# Mutating a minibinder against a Streptosporangiales RIP homotypic interaction motif-containing protein

Target sequence: MTVAIATAMAGKAVEVAGEPVRAAVAELSRRVRTRLRGRPSDEEALARAAEDPAPGRITTLASAIEHLMAEDPEFGAEARTLWNQAQTNAAATNDGVVNVLNGQAGRVVQLRDVHGDVNIG

Starting binder sequence: SRREELLEILKDFSKQSSEILEQLIEMLEKEEDPKEREKIIQTIIDHIKFSSAIIFNILKQLQ

Predicted structure:
């Protein structure tokens, strides 16, 4: 969770992603950024990751967020809720793609499949 | 162009995602506590799921 949040906050890829993934992740990122304010070392971790999203900087930011979630259980619960919403939206998007491919694969499998699994509909 | 911008963002994100995954795997190799190992494994799974969703959404805009 926190690595994905840190990745989203450090880069632009989420901002160009389609809805609803962008909206859900943007809300989570905004809440995390707001919670980091007033914490100089955490603000610096975010600034460093945003400047150059090297793996070490990303995991340092992720550890800061994880530590904050442990210190602040209400924030931790809110972040987990927003993360679950973002994952649900992402899974629904991926499921849509998988369902289309399965439909195509079903017809292709009938053409390529030699073990006799062609009893379809 | 917009297409060139999306392709550049996709390349940068793919590289960033791969480097993060490598570091997470390195962390897993070094961790001996079974409870902490399980947390790292879940972090890797979440990272893969999230990264894949972002990549798919950008690719849809390029179609």
């Amino acid at each position: 969770m926190t690595v994905a949040i840190a990745t989203a906050m450090a880069g632009k890829a989420v901002e160009v992603a389609g809805e609803p993934v962008r909206a859900a992740v943007a809300e989570l990122s905004r809440r995390v950024r707001t919670r980091l304010r007033g914490r100089p070392s955490d603000e610096e971790a975010l600034a460093r990751a945003a400047e150059d999203p090297a793996p070490g900087r990303i995991t340092t930011l992720a550890s800061a967020i994880e530590h904050l979630m442990a210190e602040d259980p209400e924030f931790g619960a809110e972040a987990r809720t927003l993360w679950n919403q973002a994952q649900t939206n992402a899974a629904a998007t991926n499921d849509g793609v998988v369902n289309v491919l399965n439909g195509q694969a079903g017809r292709v499998v009938q053409l390529r499949d030699v073990h006799g699994d062609v009893n379809i509909g | 162009s917009r297409r060139e911008e999306l392709l550049e963002i996709l390349k940068d994100f793919s590289k960033q995602s791969s480097e993060i995954l490598e570091q997470l795997i390195e962390m897993l190799e070094k961790e001996e506590d079974p409870k902490e190992r399980e947390k790292i494994i879940q972090t890797i799974i979440d990272h893969i799921k999230f990264s894949s969703a972002i990549i798919f959404n950008i690719l849809k805009q390029l179609q």

Target and binder are modelled together, so every structure and binding outcome here is a prediction rather than a measurement.

## F50S

F50S underperforms the starting sequence in silico. F50, in the binder's second helix, rests against target A4, A8, V14 and W83, whereas the serine mutant has no reliable docked position. A small polar side chain probably leaves this hydrophobic patch unfilled. F50 stays.

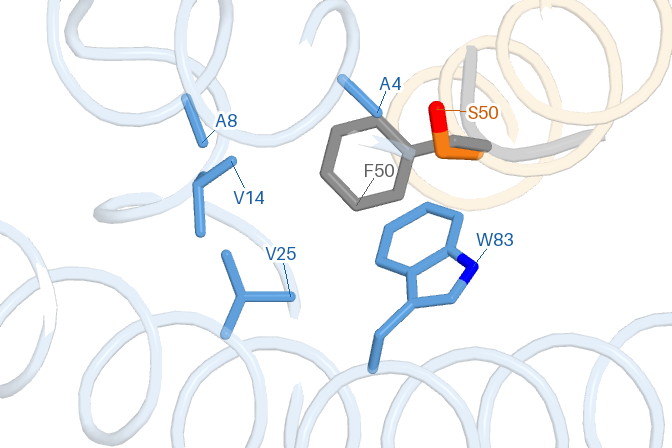
F50S laid onto the parent's pose near target A4, A8, V14 and W83, with the old side chain gray, the new one orange and target residues blue. In every panel, a dashed line is a polar contact in that particular model; the text goes by what most predictions agree on, which may be fewer bonds.

## L6Y

L6Y is predicted to be neutral. In the binder's first helix, tyrosine leans on target V16 just as leucine does, while binder Q61 loses its hydrogen bond to the V16 backbone. The ring finds no new partner, and the parent sequence keeps leucine.

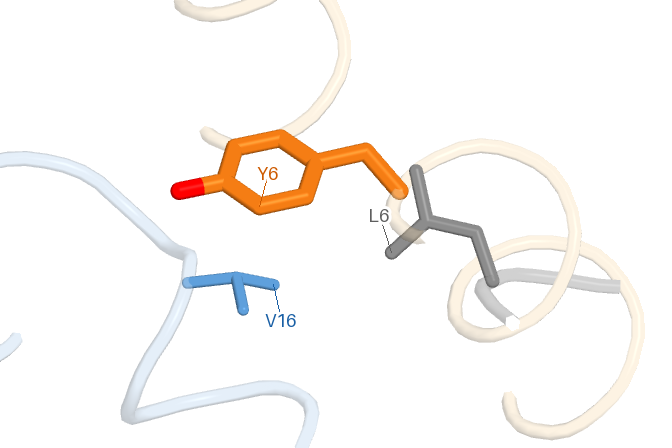
L6Y beside target V16.

## D46G

D46G is expected to hurt. The aspartate, in the second helix, hydrogen-bonds to the backbone of target M1; with glycine, the binder's placement becomes uncertain. Glycine removes that bond and also tends to loosen helices, so either effect could be responsible. D46 is retained.

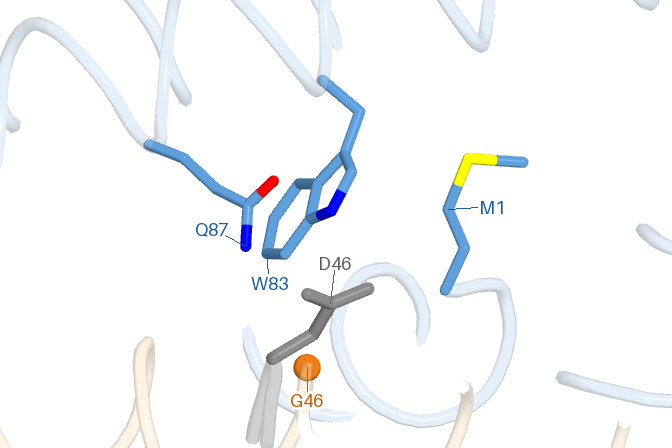
D46G near target M1, W83 and Q87.

## I20L

With I20L, predicted affinity rises. Leucine keeps this first-helix position against target P55 and I58 and also reaches V3. Elsewhere, binder F13 gains target T7, and binder I58 gains target A17. Leucine branches farther from the backbone than isoleucine, a shape that seems to fit this nonpolar site better. The mutant becomes the parent sequence.

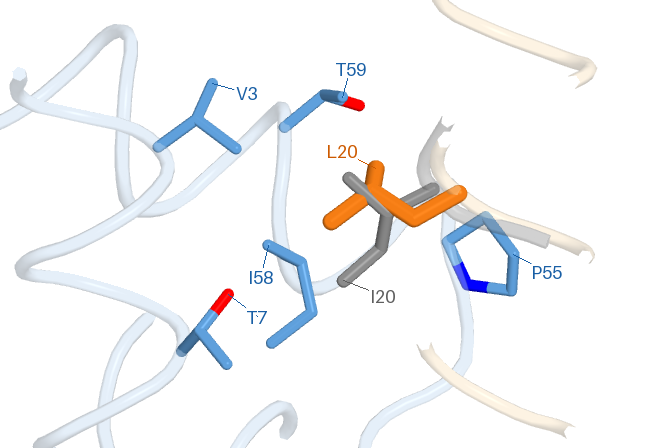
I20L among target V3, T7, P55, I58 and T59.

## L20Y

L20Y makes the modelled interaction much weaker. Where leucine nestles among target V3, P55 and I58, tyrosine leaves no convincing complex. The site probably lacks room for a rigid ring with a polar tip, and L20 stays.

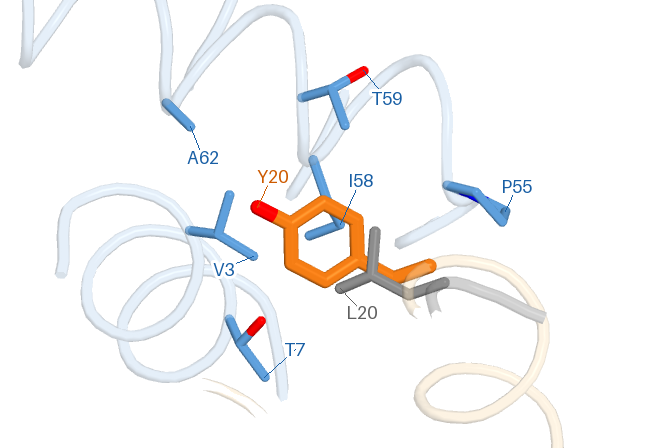
L20Y laid onto the parent's pose, with target V3, T7, P55, I58 and T59.

## F56S

F56S leaves predicted affinity about level. The second-helix phenylalanine lies against target N94 and V97; serine still touches V97 and hydrogen-bonds to N94. Binder K60 gains a hydrogen bond to the backbone of target T93, while binder I58 loses target A17. Polar contacts may compensate for the missing ring. The mutation is not kept.

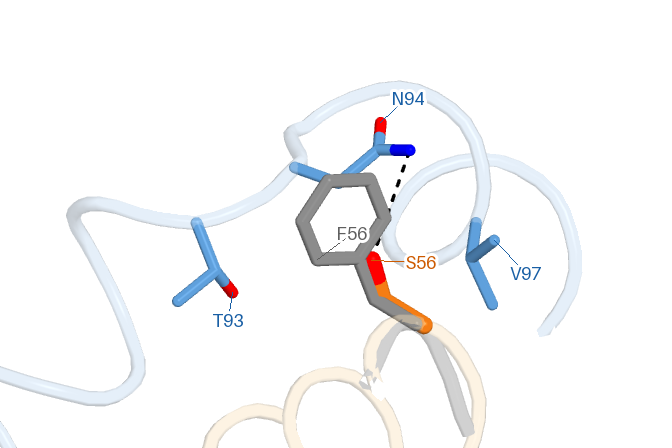
F56S near target T93, N94 and V97, with the old binder laid onto the new pose.

## K49P

K49P is predicted to be deleterious. K49 has no consistent target partner, yet the proline mutant fails to dock convincingly. Proline lacks the backbone NH that helical hydrogen bonding requires, so it probably distorts the second helix right beside F50. Lysine remains.

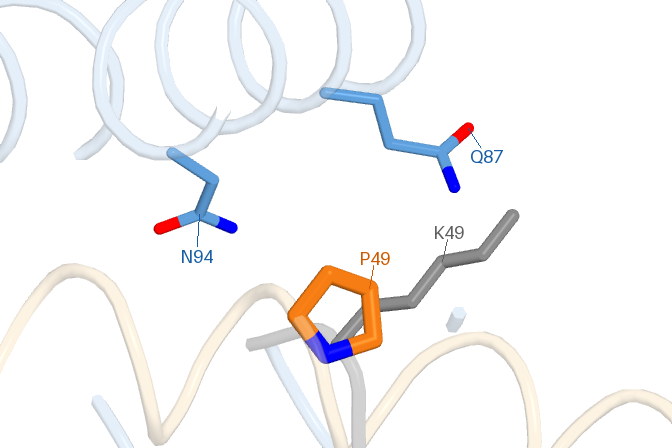
K49P near target Q87 and N94.

## F56Y

F56Y performs much like the parent sequence in silico. Tyrosine meets target T93 in place of phenylalanine's N94 and V97. Together with the serine result, this suggests an undemanding position. The parent sequence is unchanged.

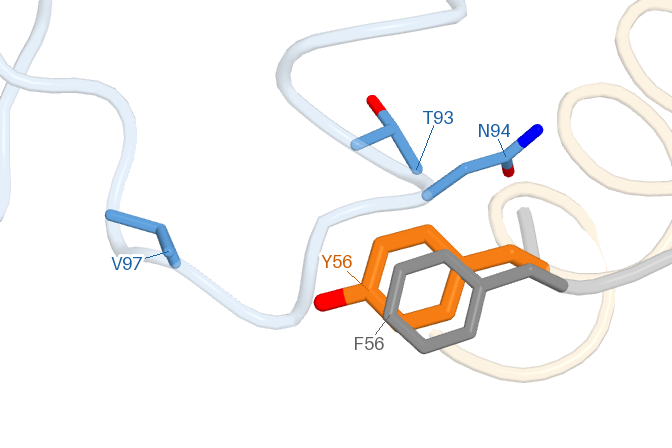
F56Y with target T93, N94 and V97.

## F13W

F13W is expected to make little difference. Both rings reach from the first helix to target T7 and A13, but in the mutant binder D46 loses target W83, and binder I58 loses target A17. The extra bulk appears tolerated without adding anything, so F13 stays.

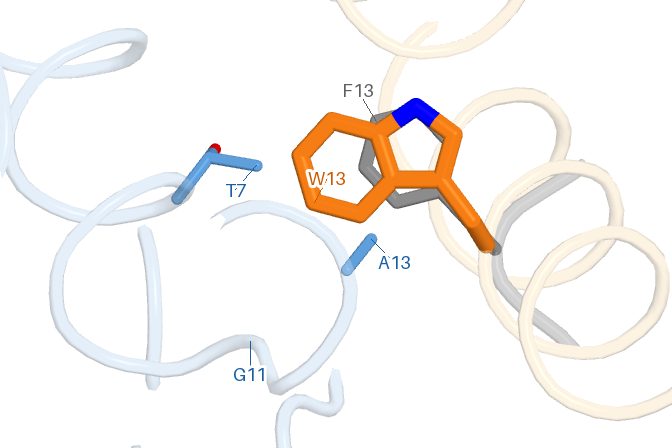
F13W beside target T7, G11 and A13.

## A53L

A53L outperforms the parent sequence in silico. Alanine at this second-helix position touches only target A90, whereas leucine also reaches V21 and N94, probably filling space that a methyl group leaves empty. Binder Q23 also gains a hydrogen bond to target T59, and binder F50 meets target T7. L53 joins L20 in the parent sequence.

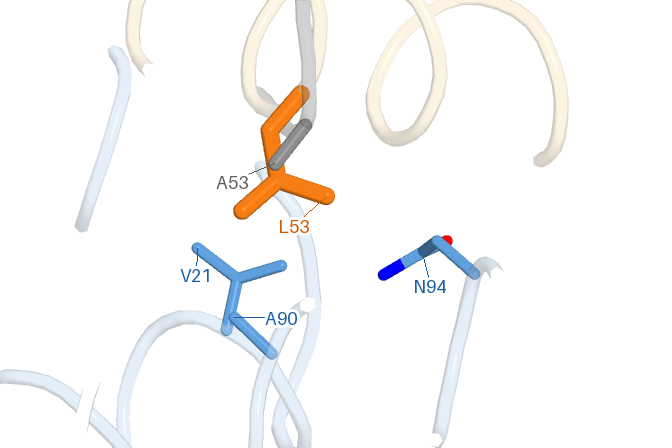
A53L among target V21, A90 and N94.

## T43D

The modelled interaction gets stronger with T43D. Like threonine, aspartate touches target V3 from the second helix, but it adds hydrogen bonds to the backbone of M1 and V3. The first turn of a helix exposes unpaired NH groups, and the carboxylate plausibly caps them at the start of the target chain. Binder K39 also forms a salt bridge with target E66, while binder F13 loses target T7. D43 is carried forward.

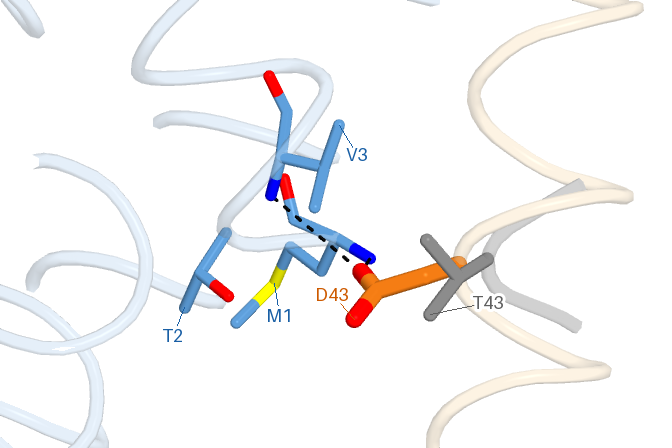
T43D at target M1, T2 and V3.

## L24T

Predicted affinity falls sharply with L24T. Leucine reaches from the first helix to target V3, while the shorter, more polar threonine makes no lasting target contact. Covering V3 seems important, although threonine's poorer fit in helices may add to the loss. L24 stays.

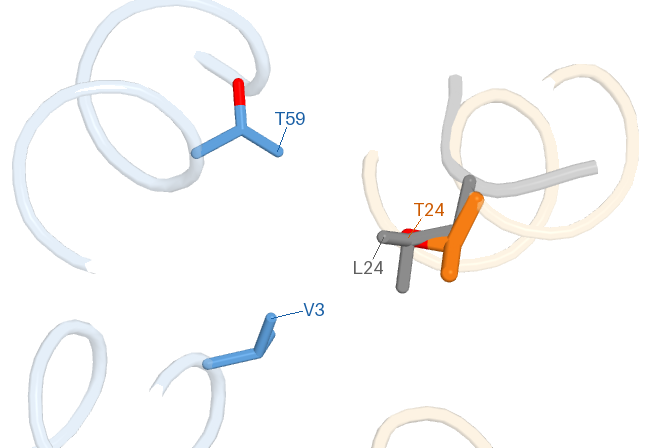
L24T near target V3 and T59.

## D43E

D43E is predicted to be neutral. Glutamate preserves aspartate's contacts with target M1 and V3, packs against M1 as well, and hydrogen-bonds to both the backbone and side chain of T2. These additions bring no clear benefit, suggesting that the shared carboxylate is what counts. Aspartate is retained.

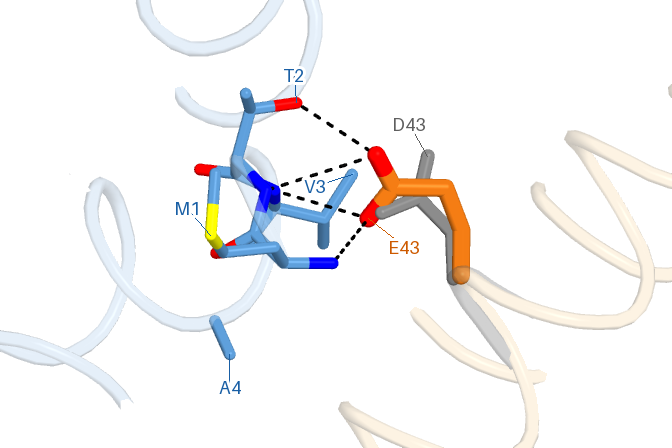
D43E with target M1, T2, V3 and A4.

## Q42M

Q42M is expected neither to help nor to hurt. Both side chains only graze target M1 from the second helix, though binder K49 now meets target N102. Methionine apparently finds little surface to bury, and Q42 stays.

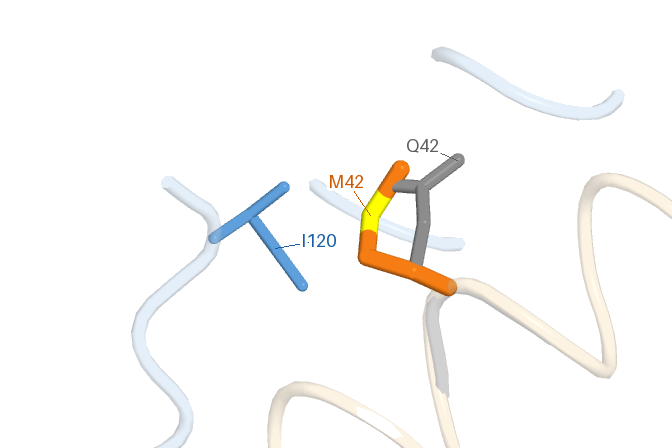
Q42M and target I120, with the old binder laid onto the new pose.

## L6K

L6K is predicted to be beneficial. Lysine touches target V16 as leucine does, presumably through its hydrocarbon stem. Binder F13 regains target T7 and binder D43 adds a hydrogen bond to the backbone of target T2, while binder Q61 loses its bond to the V16 backbone. Since leucine, tyrosine and lysine all meet V16, that contact does not explain the gain. K6 enters the parent sequence.

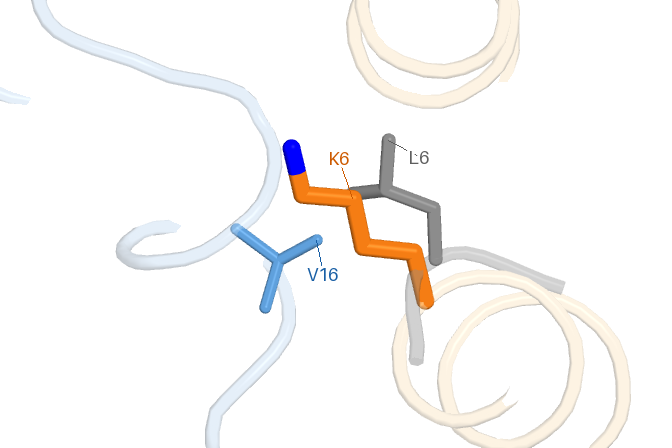
L6K beside target V16.

## F56Y in the L6K/I20L/T43D/A53L background

On this parent sequence, F56Y again leaves the modelled interaction about the same. Phenylalanine here lies on target V97 and L101, and tyrosine on N94 and V97. Binder Q23 loses its hydrogen bond to the backbone of target G56. The ring seems able to shift along this target helix at little cost, and F56 is kept.

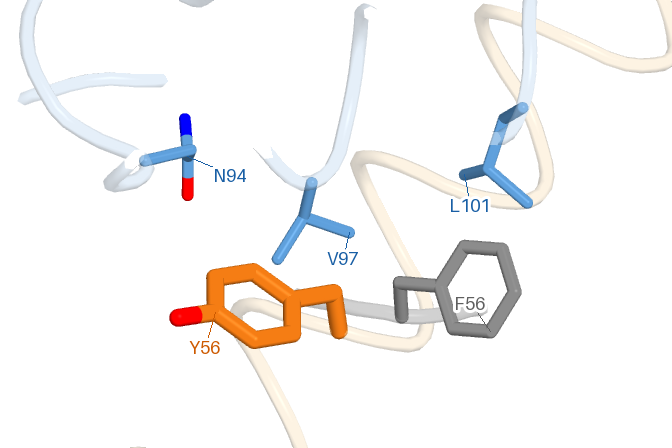
F56Y with target N94, V97 and L101.

## K49G

K49G is expected to help. Lysine only brushes target Q87 and N102, and glycine only N102, so the contacts offer no clear explanation. Removing a long side chain may let the second helix settle closer, and glycine, unlike proline, keeps its backbone NH. The mutation is adopted.

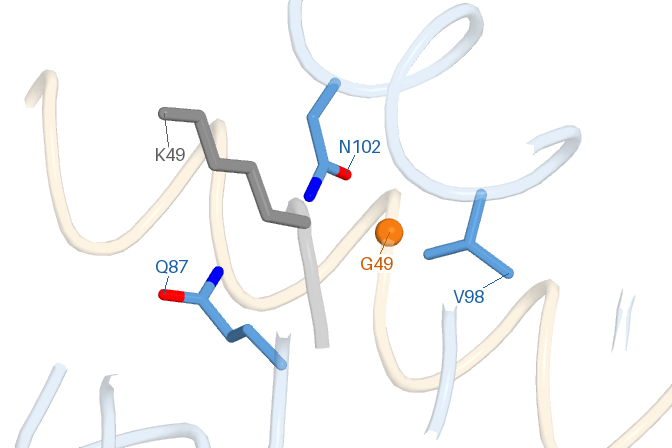
K49G near target Q87, V98 and N102.

## L6K/I20L/T43D/K49G/A53L

The best design combines these mutations. It far outperforms the starting sequence in silico, and its interface is modelled with confidence.

Final binder sequence: SRREEKLEILKDFSKQSSELLEQLIEMLEKEEDPKEREKIIQDIIDHIGFSSLIIFNILKQLQ

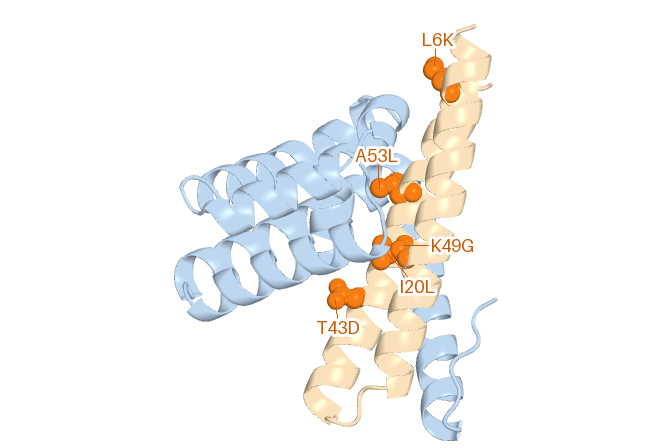
The final complex, with the target pale blue, the binder pale orange and the side chains that differ from the start as orange spheres.

## What the predictions favor

The predictions favor well-fitted hydrophobic side chains on both binder helices. In the first, L20 sits among target V3, P55 and I58, and L24 also covers V3. In the second, F50 lies on target A4, T7, A8 and V25, and L53 reaches V21, A90 and V98. The favored polar feature is a carboxylate at binder position 43, aspartate or glutamate, facing the target's N-terminal backbone, with binder D46 bonding to M1 nearby.

The final model also places binder I41, I45 and I48 against target V109, G106 and A105, and pairs binder R37 and K39 with target D113 and E66. None of these positions is mutated, so their contributions are untested.

Binder positions 13, 42 and 56 tolerate the substitutions tried. Lysine at 6 and glycine at 49 are favored for less certain reasons. The changes to avoid, according to the models, are small polar residues at 24 or 50, tyrosine at 20, glycine at 46 and proline at 49.